# Side-chain replacements in a nanobody against a phage structural protein

The surface that the binder covers is a set of short strands and adjoining loops on a virion structural protein from an unclassified Caudoviricetes phage, possibly a single domain of it. The binder is a 125-residue nanobody. All structures and binding changes here are computational predictions, not observations.

Target sequence: MSETLSVKRYIQASEIDDTLSDYIGRTFIVKRNGITTAVTLDKVKTNKIYLKRMGDRQDGFSLPRAEFGKYYQLAP

Starting binder sequence: QVQLVESGGGSVQAGGSLRLSCAASGYISRIGIVGWFRQAPGKEREGVAALLVDVKLPYYADSVKGRFTVSLDNAKNTVYLQMNSLKPEDTALYYCAASTVIRGSFSDPSNYDYWGQGTQVTVSA

Predicted complex (target, then binder):
Amino acid sequence: MSETLSVKRYIQASEIDDTLSDYIGRTFIVKRNGITTAVTLDKVKTNKIYLKRMGDRQDGFSLPRAEFGKYYQLAP
Amino acid sequence: QVQLVESGGGSVQAGGSLRLSCAASGYISRIGIVGWFRQAPGKEREGVAALLVDVKLPYYADSVKGRFTVSLDNAKNTVYLQMNSLKPEDTALYYCAASTVIRGSFSDPSNYDYWGQGTQVTVSA
Repeated sequence: MSETLSVKRYIQASEIDDTLSDYIGRTFIVKRNGITTAVTLDKVKTNKIYLKRMGDRQDGFSLPRAEFGKYYQLAP
Repeated sequence: QVQLVESGGGSVQAGGSLRLSCAASGYISRIGIVGWFRQAPGKEREGVAALLVDVKLPYYADSVKGRFTVSLDNAKNTVYLQMNSLKPEDTALYYCAASTVIRGSFSDPSNYDYWGQGTQVTVSA
């Protein structure tokens, strides 16, 4: 068992696509151009995923479900 | 079981600095987020800062942005809250908290499963 706080436990969003609704409220991450962004899964629709930015102001946005599955990972 | 122990609290004059420590022990390999909360007398507990441990991604309440910095020392299993430019309104009992599941807002106490005992910070004018 590791005794450090830094332990990687990443699941690609596409791996859980058929059960995504069970993860509403969970944090997902994406890394682009060296910048890591964390979001909360808000709503799951047939072709769209709705996300909220993490922080005090939880401004929402959406993206195609296929794109979410391709680029986002479930945070531990 | 995860145990959290805060330290580093104390009294300083306005404009001063303090560094709080949150030492984690037990089954710590699964901790995903560490948060800092504070509670002043007569007020509700409020989220101050948090760190998503694996990716070292910090979040801050608007009231402390630019003044407070959260960081991690992996070798010591310790998360720090560096508090600079302290103001009397920062006076509170400060708690660290942790969860193995990262969910919802960083500032909601219900998203954290483990809590320390708190350390008092007092900032005089």

Residues are numbered sequentially along each chain, not by an antibody convention. Initially, the binder's CDR1 touches target Leu5, and CDR2 lies across target Tyr10, Thr36, Ala38 and Met54. CDR3 forms backbone hydrogen bonds with target Gly25, Thr27 and Pro76. Every replacement is made in the binder, on the best design so far.

## Trial 1: Leu52→Arg and Tyr59→Ser

In CDR2, Leu52 grazes target Ala38 and Met54, and Tyr59 packs against target Met54 and Gly55. With both replacements, the target is predicted to find the binder a looser partner. No reliable pose emerges. A charge in a nonpolar spot or the lost aromatic ring could be responsible.

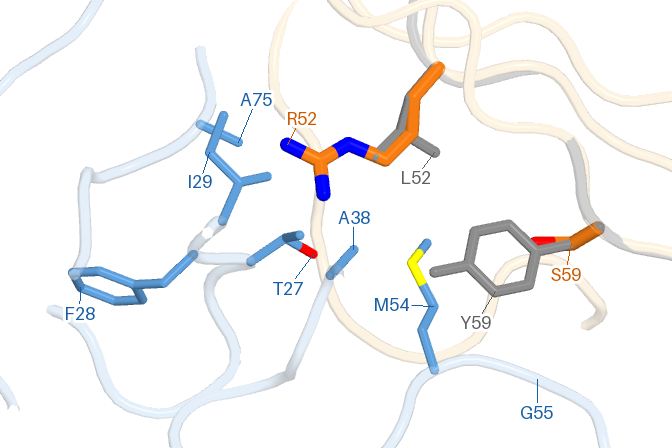
Leu52→Arg and Tyr59→Ser, overlaid on the earlier pose near target Ala38, Met54 and Gly55, with old side chains gray, new ones orange and target residues blue. In every panel, a dashed line is a polar contact in that particular model; a bond that most other predictions lack is treated as absent in the text.

## Trial 2: Ile102→Ala

Ile102 in CDR3 packs against target Thr27, Ala75 and Pro76, and its backbone hydrogen-bonds to the first and last of these. The replacement tightens the predicted hold and is carried forward. Ala102 retains only the Thr27 contacts, but binder Asp54, Leu57 and Phe106 gain packing on target Pro76, Thr37 and Met54, respectively. A smaller side chain probably lets the loops settle closer.

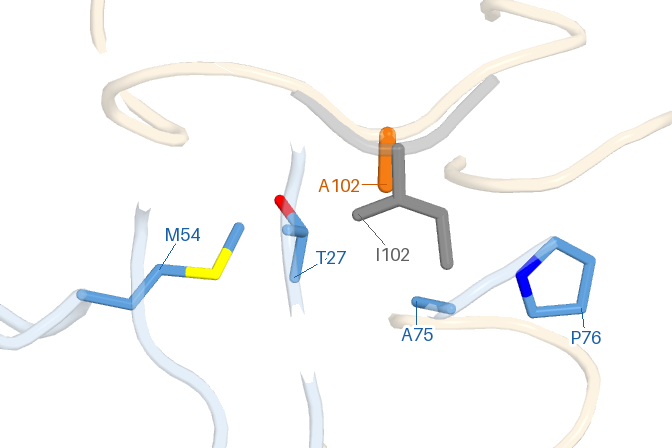
Ile102→Ala beside target Thr27, Ala75 and Pro76.

## Trial 3: Leu52→Val

Leu52 now lightly touches target Thr27, Ile29 and Ala38. In the modelled complex, the variant binds less favorably than the best design so far. Val52 packs against target Met54, while binder Phe106 loses that contact. The shorter, branched side chain may fit this space less well.

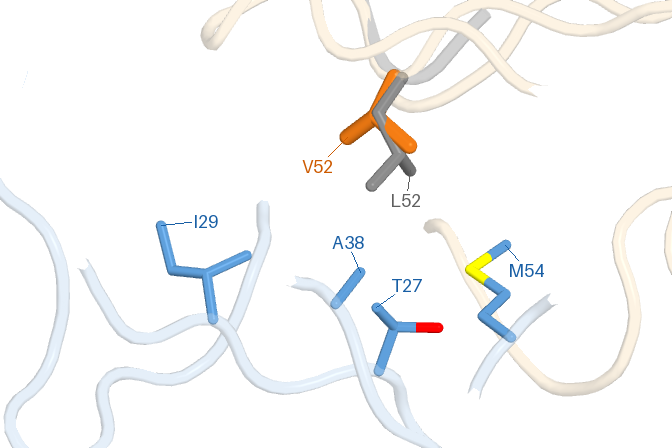
Leu52→Val among target Thr27, Ile29, Ala38 and Met54.

## Trial 4: Ser99→Asp and Ala102→Leu

In CDR3, Ser99 has no stable target contact, while Ala102 sits against target Thr27. Predicted recognition of the target is far poorer, and the placement of the binder becomes uncertain. Leucine may crowd the backbone pairing, although the added charge could also contribute.

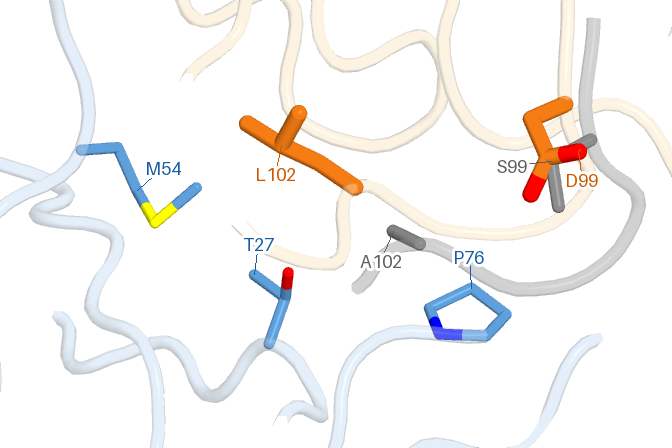
Ser99→Asp and Ala102→Leu, with target Thr27, Met54 and Pro76.

## Trial 5: Ala102→Tyr

The binder is altered only at Ala102, whose backbone pairs with target Thr27. Its predicted grip is greatly loosened, with no dependable pose. An aromatic ring is probably too large where the two backbones meet.

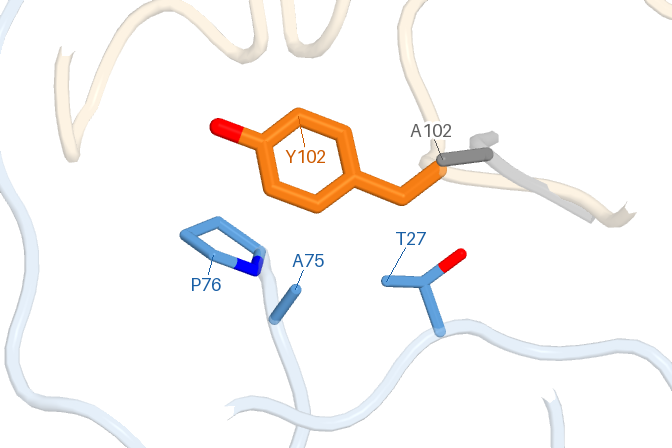
Ala102→Tyr near target Thr27, Ala75 and Pro76.

## Trial 6: Phe106→Tyr

Phe106 in CDR3 packs against target Met54 and Gly55. With tyrosine here, the target is expected to find an essentially unchanged partner, so phenylalanine stays. Tyr106 packs against target Gly55 and Asp56 and hydrogen-bonds to Asp56. That bond may merely offset the lost Met54 contact.

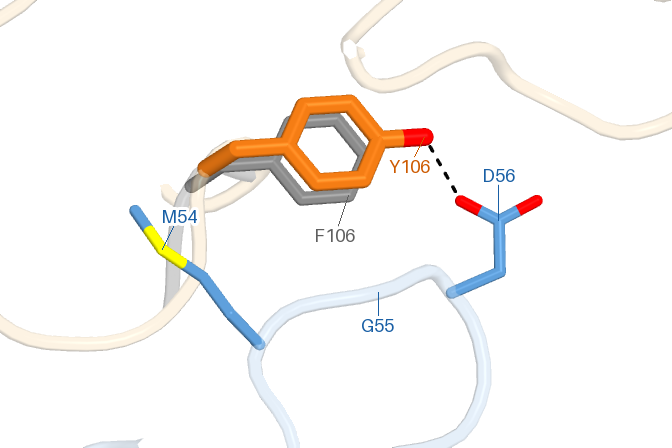
Phe106→Tyr beside target Met54, Gly55 and Asp56.

## Trial 7: Val55→Phe and Phe106→Trp

Val55 in CDR2 touches only target Tyr10, and Phe106 rests on target Met54 and Gly55. The pair leaves the predicted hold much tighter, and both are carried forward. Phe55 reaches target Tyr10, Ile29, Thr36, Ala75 and Pro76, whereas Trp106 only brushes its neighbors. Binder Ala102 gains a backbone bond to target Pro76, and binder Leu57 loses target Ala38. Filling a largely nonpolar hollow with Phe55 is a plausible explanation, but the two effects are not separated.

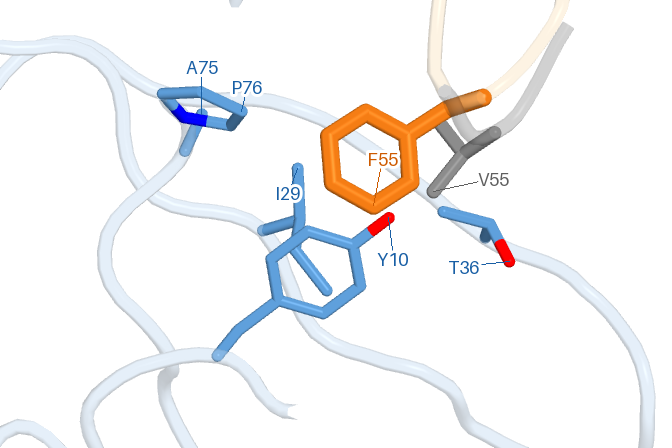
Val55→Phe among target Tyr10, Ile29, Thr36, Ala75 and Pro76.

## Trial 8: Phe55→Val and Ala102→Leu

Phe55 occupies the hollow beside target Tyr10, and Ala102 pairs with the target backbone at Thr27 and Pro76. The variant is modelled to bind far less favorably and has no well-defined pose. Lost aromatic packing, crowding at position 102, or both may explain this.

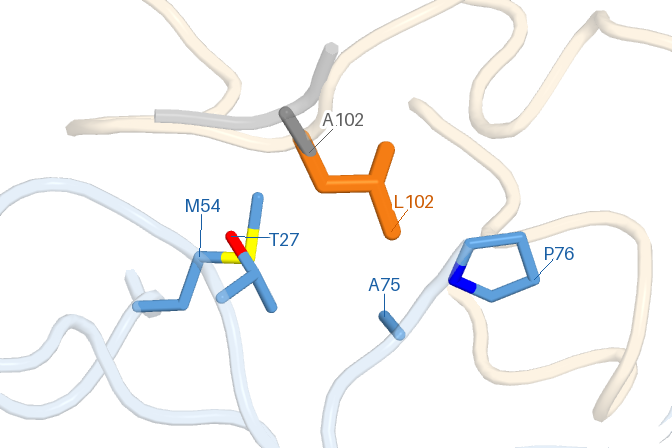
Ala102→Leu with target Thr27, Met54, Ala75 and Pro76.

## Trial 9: Gly32→Ser

Gly32 in CDR1 makes marginal contact with target Pro76. Computed recognition is poorer in the variant. Ser32 hydrogen-bonds to the Pro76 backbone, but binder Asp54 loses its packing on that residue and binder Leu52 loses target Thr27. Even a small side chain may displace neighboring contacts here.

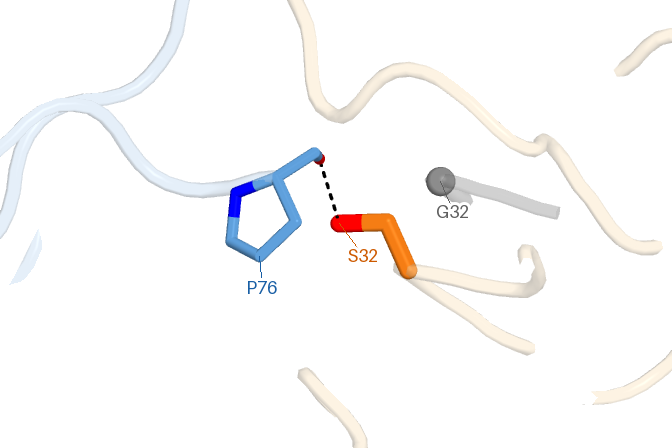
Gly32→Ser next to target Pro76.

## Trial 10: Val101→Trp

Val101 in CDR3 packs against target Arg26. After replacement, the predicted grip stays about as it was, and valine is retained. Trp101 also packs against Arg26, while binder Leu52 loses target Thr27. The position appears to have room for bulk without benefiting from it.

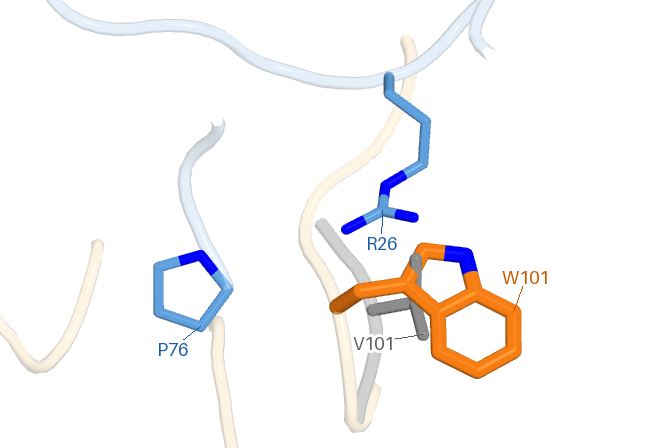
Val101→Trp with target Arg26 and Pro76.

## Trial 11: Val101→Asp and Arg103→Gln

Both original CDR3 residues pack against target Arg26. With these replacements, the target is predicted to find a much looser partner. No trustworthy pose is obtained, although the charge changes might seem to suit an arginine. Packing along its side chain may matter more than charge, but neither replacement can be singled out.

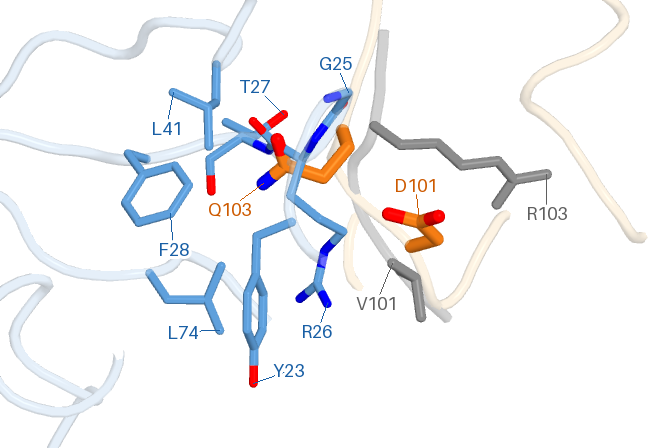
Val101→Asp and Arg103→Gln, overlaid on the earlier pose near target Gly25, Arg26 and Thr27.

## Trial 12: Leu57→Phe and Ser105→His

Leu57 in CDR2 packs against target Thr36 and Thr37, while Ser105 in CDR3 has no persistent contact. The pair loosens the computed hold. His105 packs against target Met54 and hydrogen-bonds to its backbone, but Phe57 keeps only Thr36, and binder Leu52 loses target Thr27. The lost packing may outweigh the gain, though either replacement could be responsible.

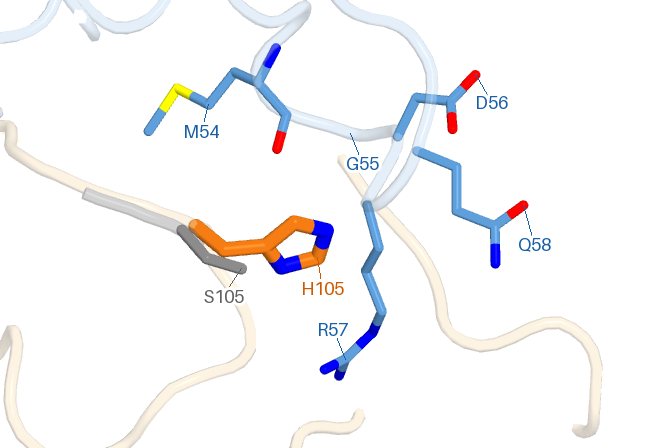
Ser105→His beside target Met54, Gly55 and Asp56.

## Trial 13: Ala102→Leu

Ala102, bonded to target Thr27 and Pro76, is now replaced alone. In the model, the variant binds far less favorably and cannot be placed reliably. Leucine alone is therefore enough for a large predicted loss, probably through crowding. Trial 8 consequently does not establish the separate value of Phe55.

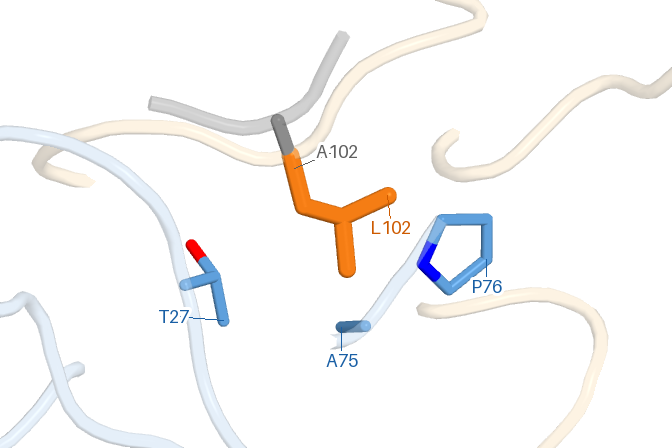
Ala102→Leu near target Thr27, Ala75 and Pro76.

## Trial 14: Thr100→Trp

Thr100 in CDR3 only skims target Pro76. Predicted recognition remains about the same, and threonine is kept. Trp100 makes equally little contact, suggesting that the side chain points away from the interface.

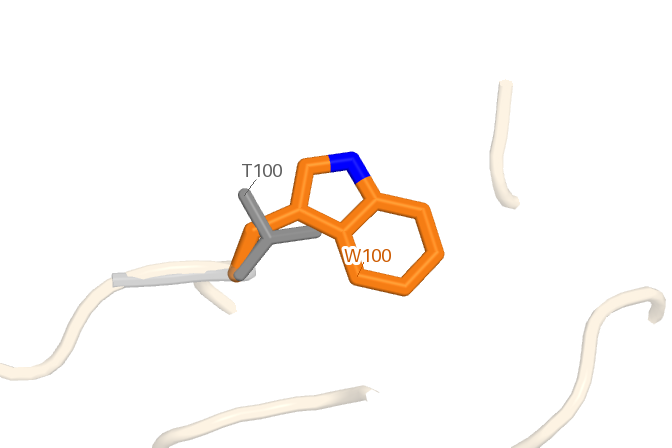
Thr100→Trp, with no target residue close enough to be drawn.

## Trial 15: Phe55→Val and Ala102→Glu

Phe55 packs between target Tyr10, Ile29 and Pro76, and Ala102 lies against target Thr27. The replacements greatly weaken the predicted grip, leaving no convincing pose. Glutamate brings bulk and charge to a tight site, while valine presumably underfills the hollow. Their shares of the loss are unresolved.

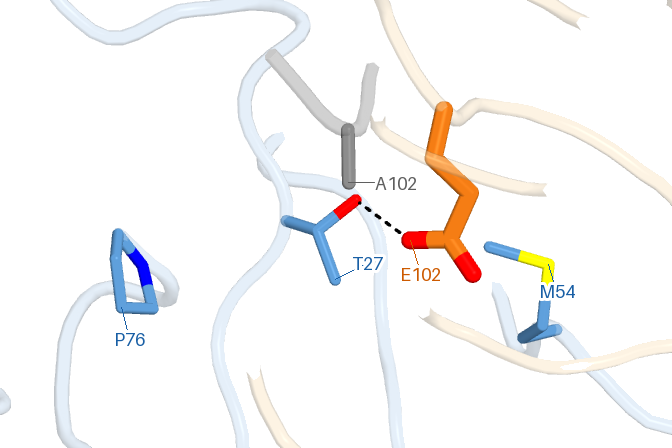
Ala102→Glu with target Thr27, Met54 and Pro76.

## Trial 16: Ala102→Asn

Ala102 contributes backbone bonds to target Thr27 and Pro76. With asparagine here, the target is expected to find a far looser partner. Asn102 keeps those bonds, adds hydrogen bonds to target Arg26 and Pro76, and packs against target Ala75. However, binder Leu52 and Asp54 lose their packing on target Thr27 and Pro76. The new bonds probably cannot repay the cost of fitting and burying a larger polar group.

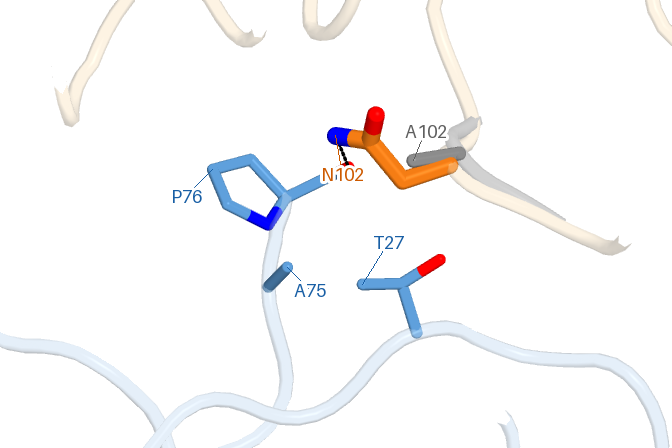
Ala102→Asn among target Thr27, Ala75 and Pro76.

## Trial 17: Ile28→Thr

Ile28 in CDR1 has no steady target contact in the best design so far. The replacement leaves the predicted hold tighter and is carried forward. Thr28 only grazes target Met1, so the contacts do not explain the gain.

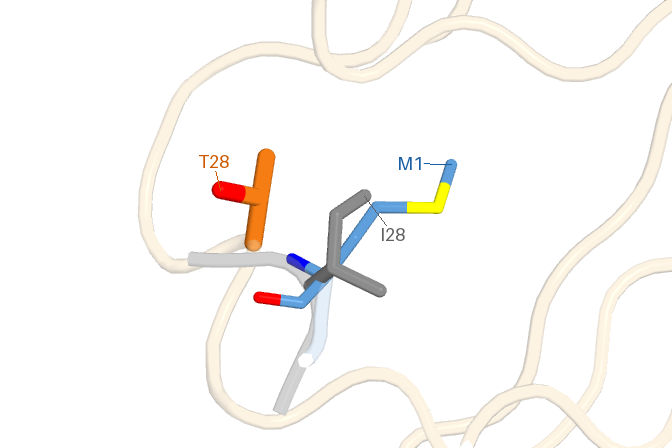
Ile28→Thr near target Met1, with the old binder overlaid on the new pose.

## Trial 18: Leu57→Gly

Leu57 lies on target Thr36 and Thr37. In the modelled complex, the variant binds far less favorably, with no credible pose. Glycine removes the side chain that covers this strand and may also make CDR2 too flexible.

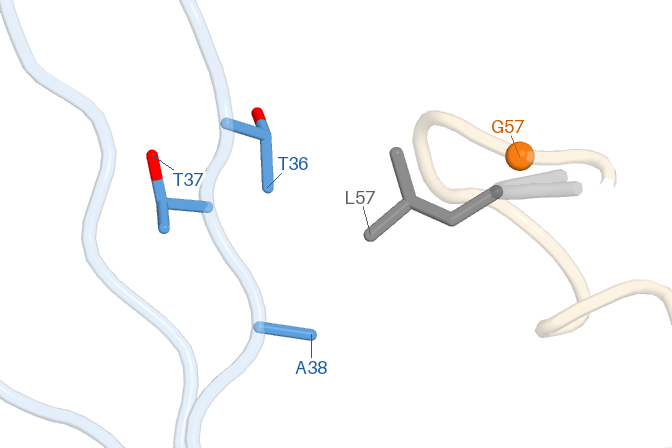
Leu57→Gly beside target Thr36, Thr37 and Ala38.

## The best design and what the predictions favor

The best design overall is that of trial 17, carrying Ile28→Thr, Val55→Phe, Ile102→Ala and Phe106→Trp. It is predicted to bind far better than the starting nanobody, with a confidently modelled interface.

Final binder sequence: QVQLVESGGGSVQAGGSLRLSCAASGYTSRIGIVGWFRQAPGKEREGVAALLVDFKLPYYADSVKGRFTVSLDNAKNTVYLQMNSLKPEDTALYYCAASTVARGSWSDPSNYDYWGQGTQVTVSA

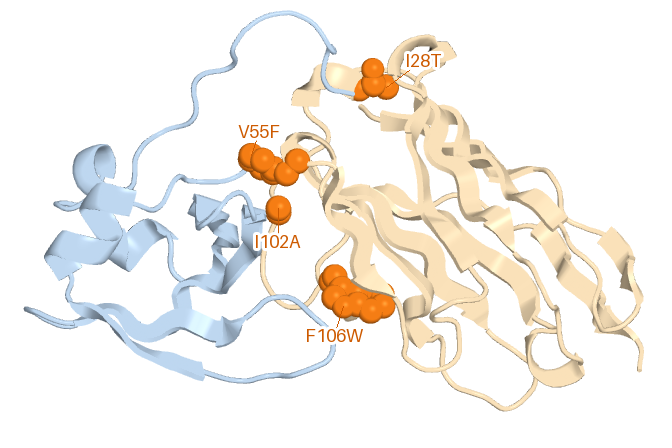
The whole final complex, with the target pale blue, the binder pale orange and the side chains that differ from the start as orange spheres.

The predictions favor close backbone pairing of binder residues 102–104 with target Gly25, Thr27 and Pro76. Position 102 needs a small side chain: alanine outperforms isoleucine, while leucine, tyrosine and asparagine each bring a large predicted loss. Glycine is likewise preferred to serine at binder position 32.

In CDR2, the predictions favor nonpolar packing, with Leu52 against target Thr27 and Leu57 on target Thr36 and Thr37. Phe55 fills the hollow lined by target Tyr10, Ile29, Ala75 and Pro76, though its predicted benefit is seen only together with Trp106. Binder Asp54 hydrogen-bonds to target Ser2 and Tyr10, and binder Tyr59 and Trp106 cover the target loop around Gly55.

At the margins, threonine is favored over isoleucine at binder position 28, and extra bulk at 100 or 101 gains nothing. The changes to avoid are enlarging residue 102, shortening either CDR2 leucine, and adding hydrogen bonds at the expense of existing packing.